# Side-chain edits at an antibody interface with a bacterial response receiver

The target was a bacterial response receiver, possibly one domain of a larger protein. Its site comprised a loop of mixed polar and nonpolar residues, a neighbouring helical segment and part of a sheet. The binder was an antibody Fv.

Target sequence: MERETILIIDEAGFSRVCSAILEAEGYRAETIPHESLESRTVCNDGVGLVIASYPYGSCFFEDICRFSLPIIVLTDHISKDLLSALEGFENSICMIKPLDYKKFTSVVRQMMTGTYAGQGGYSIV

Starting Fv: VH: QVQLVQSGAEVKKPGSSVKVSCKASGGTLNSPTVSWVRQAPGQGLEYLGWINIKPGKKKYNEKFKGRVTITADKSTSTAYMELSSLRSEDTAVYYCARPAPTRPGIYSVFGYWGQGTMVTVSS VL: DVVMTQSPLSLPVTLGQPASISCRSSQSLQFFRDTHALYWFQQRPGQSPRRLIYKASNRSSGVPDRFSGSGSGTDFTLKISRVEAEDVGVYYCMQAVRSPDTFGQGTKLEIK

Predicted starting complex, target first:
Amino acid sequence: MERETILIIDEAGFSRVCSAILEAEGYRAETIPHESLESRTVCNDGVGLVIASYPYGSCFFEDICRFSLPIIVLTDHISKDLLSALEGFENSICMIKPLDYKKFTSVVRQMMTGTYAGQGGYSIV
Amino acid sequence: QVQLVQSGAEVKKPGSSVKVSCKASGGTLNSPTVSWVRQAPGQGLEYLGWINIKPGKKKYNEKFKGRVTITADKSTSTAYMELSSLRSEDTAVYYCARPAPTRPGIYSVFGYWGQGTMVTVSS
Amino acid sequence: DVVMTQSPLSLPVTLGQPASISCRSSQSLQFFRDTHALYWFQQRPGQSPRRLIYKASNRSSGVPDRFSGSGSGTDFTLKISRVEAEDVGVYYCMQAVRSPDTFGQGTKLEIK
Repeated sequence: MERETILIIDEAGFSRVCSAILEAEGYRAETIPHESLESRTVCNDGVGLVIASYPYGSCFFEDICRFSLPIIVLTDHISKDLLSALEGFENSICMIKPLDYKKFTSVVRQMMTGTYAGQGGYSIV
Repeated sequence: QVQLVQSGAEVKKPGSSVKVSCKASGGTLNSPTVSWVRQAPGQGLEYLGWINIKPGKKKYNEKFKGRVTITADKSTSTAYMELSSLRSEDTAVYYCARPAPTRPGIYSVFGYWGQGTMVTVSS
Repeated sequence: DVVMTQSPLSLPVTLGQPASISCRSSQSLQFFRDTHALYWFQQRPGQSPRRLIYKASNRSSGVPDRFSGSGSGTDFTLKISRVEAEDVGVYYCMQAVRSPDTFGQGTKLEIK
């Protein structure tokens, strides 16, 4: 069966690195088209996980909430605004940069299999 | 088997408010999002907003700024839409809708629709 | 807001003949690669809307295979290969690329 897509919402350099790591693990990874960033609705069909940096990808957080998409939020540091945004997700994990890529791929695998299904709120790992 | 059941028809005077409920019954629902749409007599469909019942996050169509309030009761899995400062042009059938599965674990918007609630605004 | 324009607005069709409904958007509905956030709904007389097509070309569960959707970018089409009496109603396209979601004006399909 065709695998669900991992959607990456980050700047171009990290997106290329992230895509390479995920594709080596057998996942299909996509980025949002550049001309589609502002006011864009994330289509939920075929998306199994969103990986977004805060605040870069925050313009999509309403759609992620609307469609209850699983999300990994990447951040350089924890702030009150970030914590407020994370409270809006029912199925989320926050990771602090720089990433341990073995830990990152382990978290991705768990979320793609539904192991991290939550009841709202977030986990910081 | 999934059914969205809305509250009954209402007749309202201009300047008043109306609150329409939407509750799911039957089947299994995995996506907690409820969207609201209206249809004036003989007219097309118009989007009002949505709520994700689980965290309570919501968004409104800016056209209805300040007049529409969408809420939910998480314990009963019921969504509500309230429209205030009613005008005659608010006469419409009000629908709720929820995502339906397109394949296991994947949902698409507006897959289940309520029966509609007629709201008539007249002097 | 993204404007959705349907044509024709009225579509009389002979039973058993094909029907075609056009929907044009004021902005591209391409989300990523081959994905377009374009939906088609059917509303039979006296009933709630029913989703026929999601993502431009995918039939919803329980929708007969005589219905098909196609198109890309700003131009989309709903086709009914052989119109049946139960197909009478109003058909709407909808976009979900930019908030708020917006619908076309509707196309009323009638048996002549």

All structures and binding effects were computed with a model, not measured. Numbering runs sequentially along each chain; binder residues carry VH or VL, and unprefixed residues belong to the target. Each round tested one edit on the best design so far, the incumbent, and only edits that produced a new incumbent were carried forward.

## The light-chain loops

In round 1, VL F32->L strengthened predicted binding and became the incumbent. The CDR-L1 phenylalanine had rested against strand residues L7 and E30, whereas leucine lay against T5 and E30. Its neighbours VL F31 and VL R33 gained backbone hydrogen bonds to R40 and E30, respectively, suggesting that a smaller side chain let the loop settle.

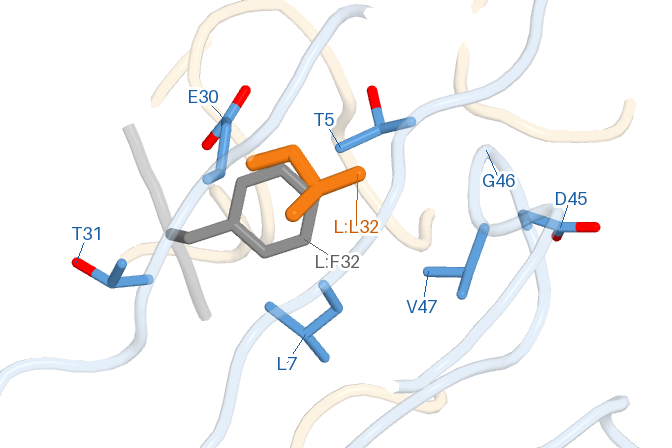
VL F32->L near T5, L7 and E30, with the old side chain gray, the new one orange and target residues blue. Throughout, dashed lines are the polar contacts of just the one model drawn; the text follows the consensus of the predictions, so the two can differ.

Round 2 tested VL L32->Y, and predicted affinity fell. Tyrosine only grazed E30 and V47, and the VL R33 backbone bond to E30 disappeared. With both aromatic residues trailing leucine, this position appeared to suit a smaller aliphatic group.

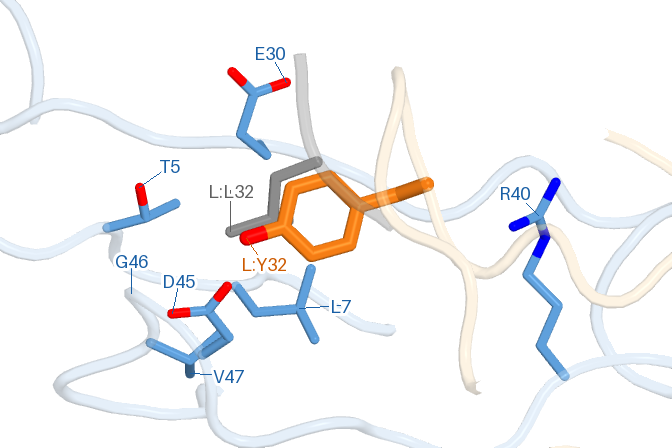
VL L32->Y beside T5, E30 and V47.

VL A96->L gave a large predicted gain in round 3 and was carried forward. The CDR-L3 alanine had scarcely reached T41 and C43, while leucine pressed against both C43 and F67. It probably filled a hydrophobic gap between the target's loop and helix.

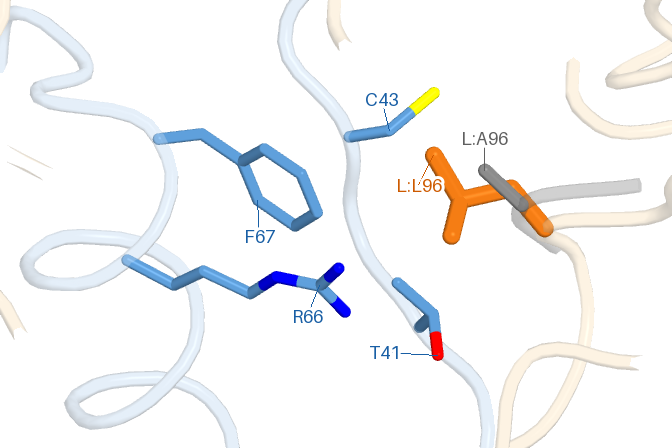
VL A96->L with T41, C43 and F67.

In round 4, the adjacent edit VL V97->L weakened predicted binding. Valine's backbone had hydrogen-bonded to that of T41, but leucine kept only marginal contact with R40 and T41. The beta-branched valine may have held the main chain in a better bonding geometry.

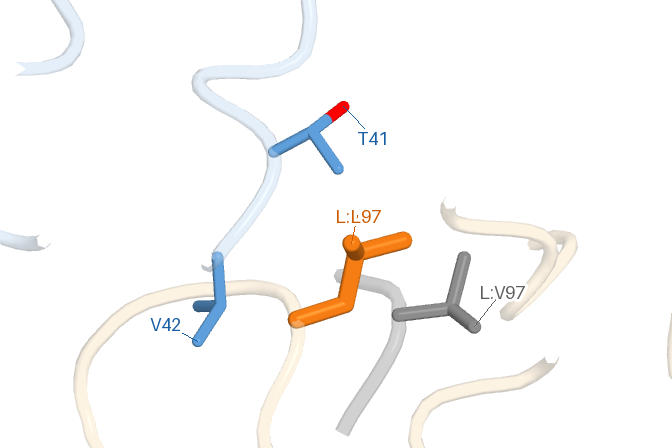
VL V97->L beside T41 and V42.

## CDR-H2 and the light-chain framework

Round 5 introduced VH N52->Y, at a predicted loss. Asparagine had hydrogen-bonded to E90 and the C65 backbone. Tyrosine still contacted both residues and bonded to E90, but its backbone partner became G88. The short amide's bond to the helix may have been the more useful one.

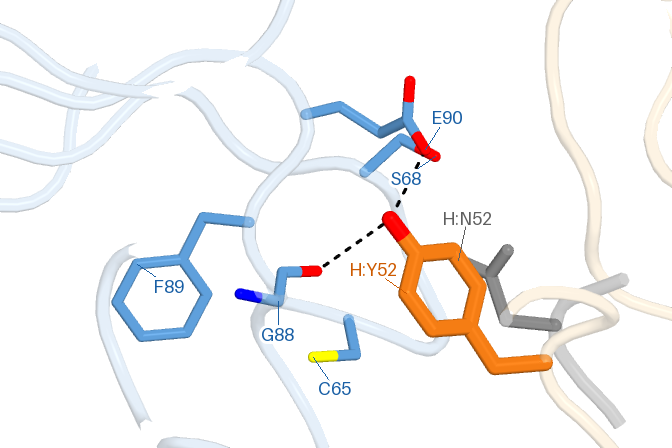
VH N52->Y among C65, G88 and E90.

VL Y54->L left predicted binding about the same in round 6 and was not retained. Both side chains merely brushed D45, so this framework position seemed to contribute little.

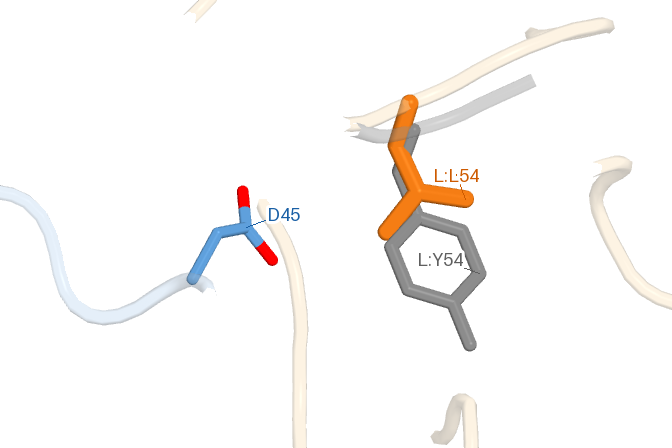
VL Y54->L near D45.

## The hydrophobic patch and CDR-L1

With VL L96->H in round 7, predicted affinity fell sharply. The variant could not be placed reliably, leaving no new contacts to interpret. A polar, rigid imidazole was plausibly a poor substitute for leucine against C43 and F67.

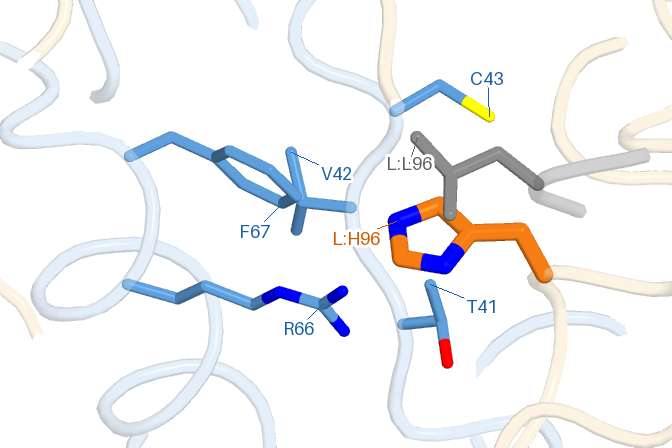
VL L96->H with C43, R66 and F67.

Round 8 made the edit VL R33->Y, and predicted binding was weaker. Arginine had formed a salt bridge with E30 and a hydrogen bond to the A29 backbone. Tyrosine instead lay across T5, L7 and E30, and the Fv shifted, losing backbone bonds to R40 and N44. The added packing apparently did not repay the lost polar contacts.

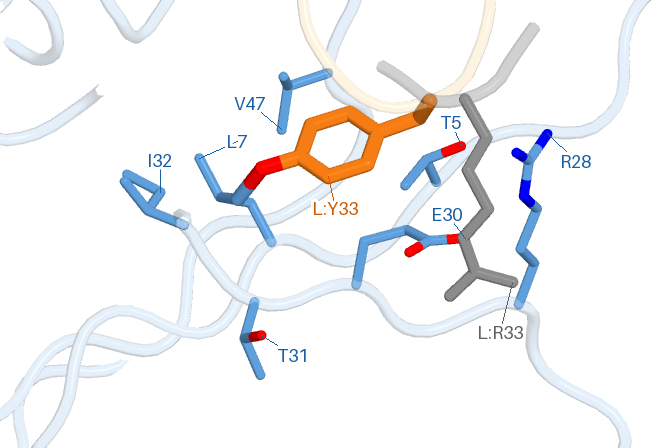
VL R33->Y near T5, L7, R28 and E30.

In round 9, VL T35->I lowered predicted affinity. Threonine had sat at the edge of D45; isoleucine leaned on G46, which VL L32 ceased to contact. The larger group may simply have displaced its neighbour while bringing nonpolar surface near an acid.

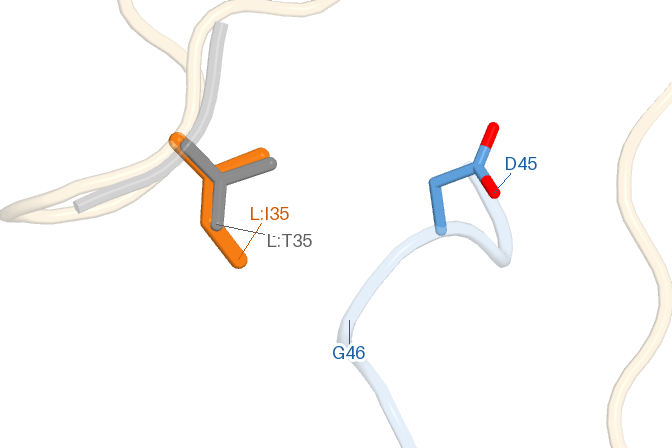
VL T35->I beside D45 and G46.

## Around target N44 and D45

VH S31->L made no appreciable difference to predicted binding in round 10, and the incumbent stood. The CDR-H1 serine had lightly touched S68. Leucine also approached N44 and F67, but probably too loosely to bury useful surface.

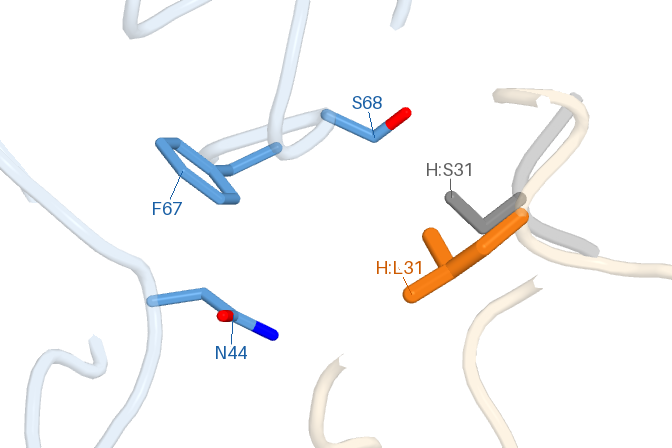
VH S31->L near N44, F67 and S68.

Round 11 tested VH S108->D, which produced a large predicted loss. The CDR-H3 serine had hydrogen-bonded to D45, whereas aspartate only skimmed N44, and the binder moved on the target. Repulsion between the new carboxylate and D45 was a likely cause.

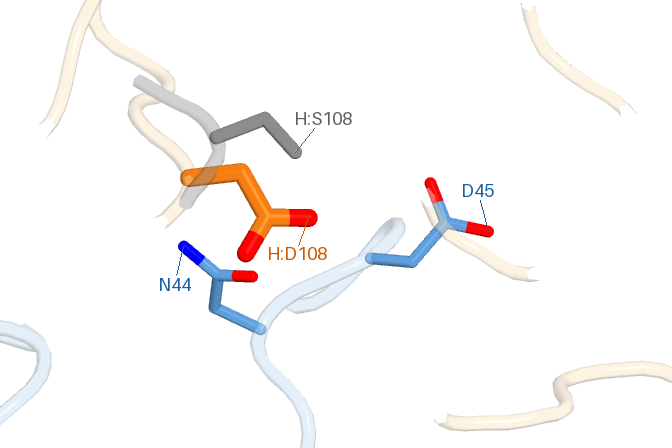
VH S108->D with N44 and D45.

After VL Y39->F in round 12, predicted binding was weaker. The ring remained against D45, but the hydrogen bond to it went with the hydroxyl. Because the residues differ only by that group, the result pointed to the value of a donor for this carboxylate.

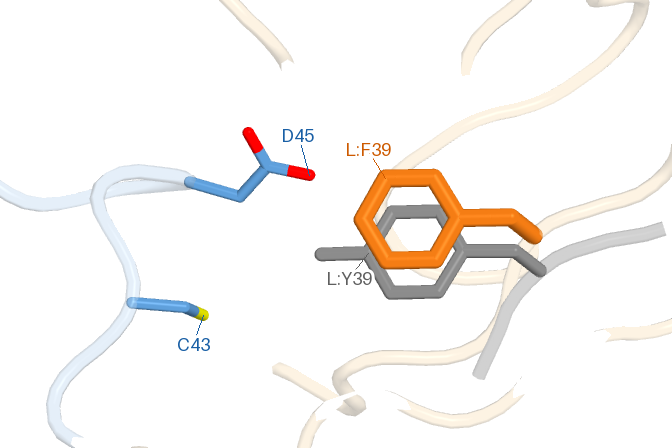
VL Y39->F beside C43 and D45.

## Between the target's loop and helix

In round 13, VH V109->W reduced predicted affinity. Valine had contacted F67, and tryptophan extended to N44 and R66 as well. However, VL L96 lost its contact with C43, suggesting that the indole crowded the patch shared by CDR-H3 and CDR-L3.

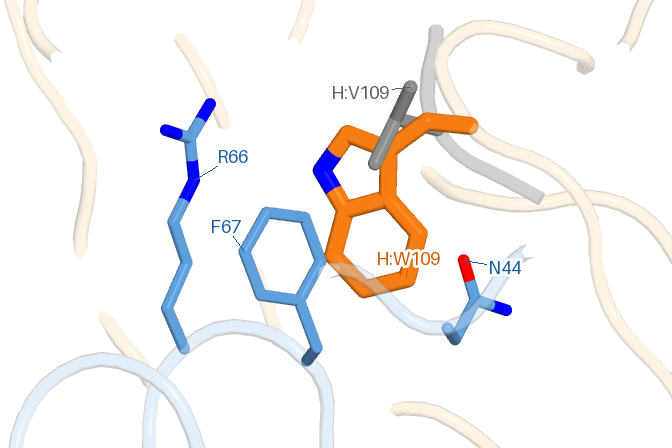
VH V109->W among N44, R66 and F67.

VL L96->I brought a predicted loss in round 14. Isoleucine met C43 and F67 just as leucine had, so the contacts did not explain the difference. Branching nearer the backbone may have fitted the space less well.

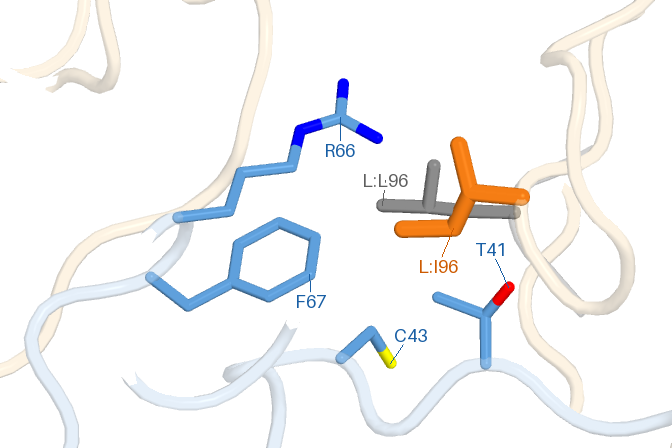
VL L96->I with T41, C43 and F67.

Round 15 examined VL Y54->N; predicted affinity was essentially unchanged, and tyrosine stayed. Like tyrosine and leucine, asparagine made only glancing contact with D45, consistent with a position tolerant of different sizes and polarities.

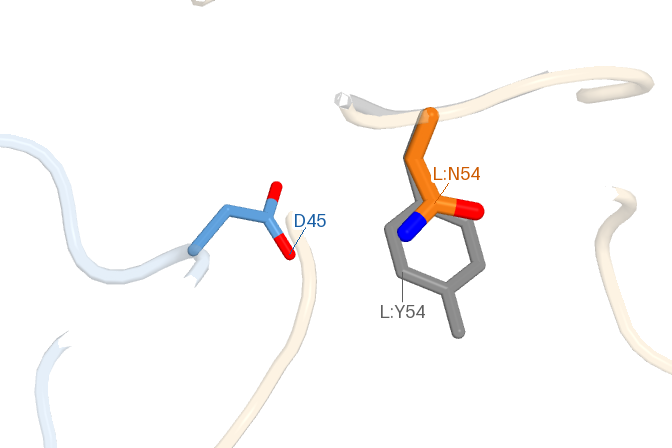
VL Y54->N near D45.

With VL A37->S in round 16, predicted affinity rose, giving a new incumbent. The CDR-L1 alanine had hardly engaged C43, whereas serine hydrogen-bonded to D45. VL F31 and VL T35 also closed against D45, although VH S108 lost its bond to it. A small donor seemed to help CDR-L1 gather around the acid.

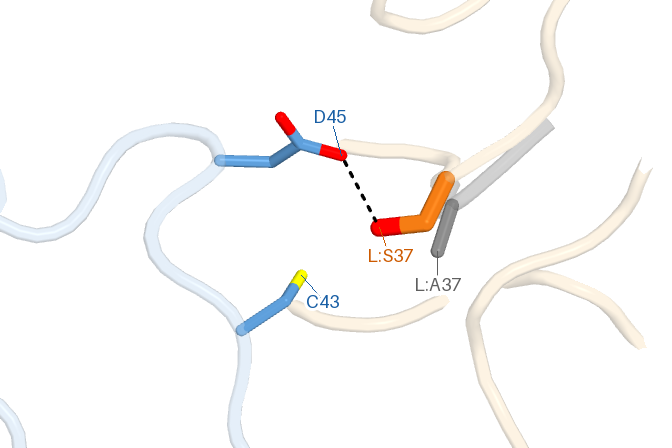
VL A37->S beside C43 and D45.

In round 17, VH V109->Y weakened predicted binding. Tyrosine kept valine's contact with F67, reached N44 and hydrogen-bonded to the R66 backbone, while VL R98 lost a bond to S39. As with tryptophan, extra contacts brought no benefit, possibly because an aromatic ring was too bulky here.

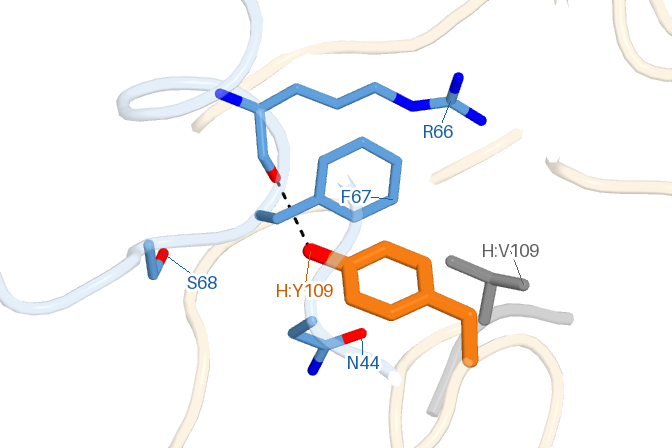
VH V109->Y among N44, R66 and F67.

## The complete interface

The best design combined VL F32->L/A37->S/A96->L. Its predicted binding was far stronger than that of the starting Fv, and its interface was modelled with confidence.

Final Fv: VH: QVQLVQSGAEVKKPGSSVKVSCKASGGTLNSPTVSWVRQAPGQGLEYLGWINIKPGKKKYNEKFKGRVTITADKSTSTAYMELSSLRSEDTAVYYCARPAPTRPGIYSVFGYWGQGTMVTVSS VL: DVVMTQSPLSLPVTLGQPASISCRSSQSLQFLRDTHSLYWFQQRPGQSPRRLIYKASNRSSGVPDRFSGSGSGTDFTLKISRVEAEDVGVYYCMQLVRSPDTFGQGTKLEIK

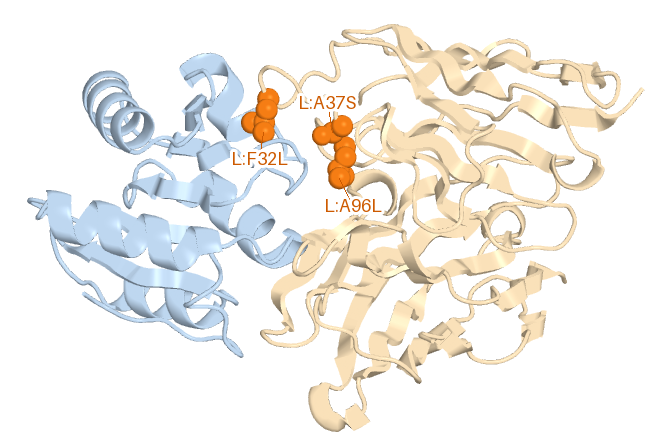
The final complex, with the target pale blue, the binder pale orange and the side chains from VL F32->L/A37->S/A96->L as orange spheres.

The predictions favored closely fitting aliphatic side chains on the target's nonpolar surfaces. Leucine at VL 96 spanned C43 and F67 and gave the largest predicted gain, outperforming alanine, isoleucine and histidine. Valine at VH 109 shared F67, and leucine at VL 32 suited the surface by T5 and E30.

Around D45, the predictions favored neutral hydroxyl donors, namely serine at VL 37 and tyrosine at VL 39. They also preferred arginine at VL 33 beside E30, threonine at VL 35, asparagine at VH 52 for the C65 backbone, and valine at VL 97 for backbone pairing with T41. Salt bridges to R28, E62, R66 and E90 were present in the final model, but their contribution was not tested. VL 54 and VH 31 tolerated the edits tried without predicted benefit.

The predictions argued most strongly against histidine at VL 96 and aspartate at VH 108, close to D45. They also disfavored aromatic bulk at VL 32 and VH 109, and exchanging an established hydrogen bond or salt bridge for a larger side chain.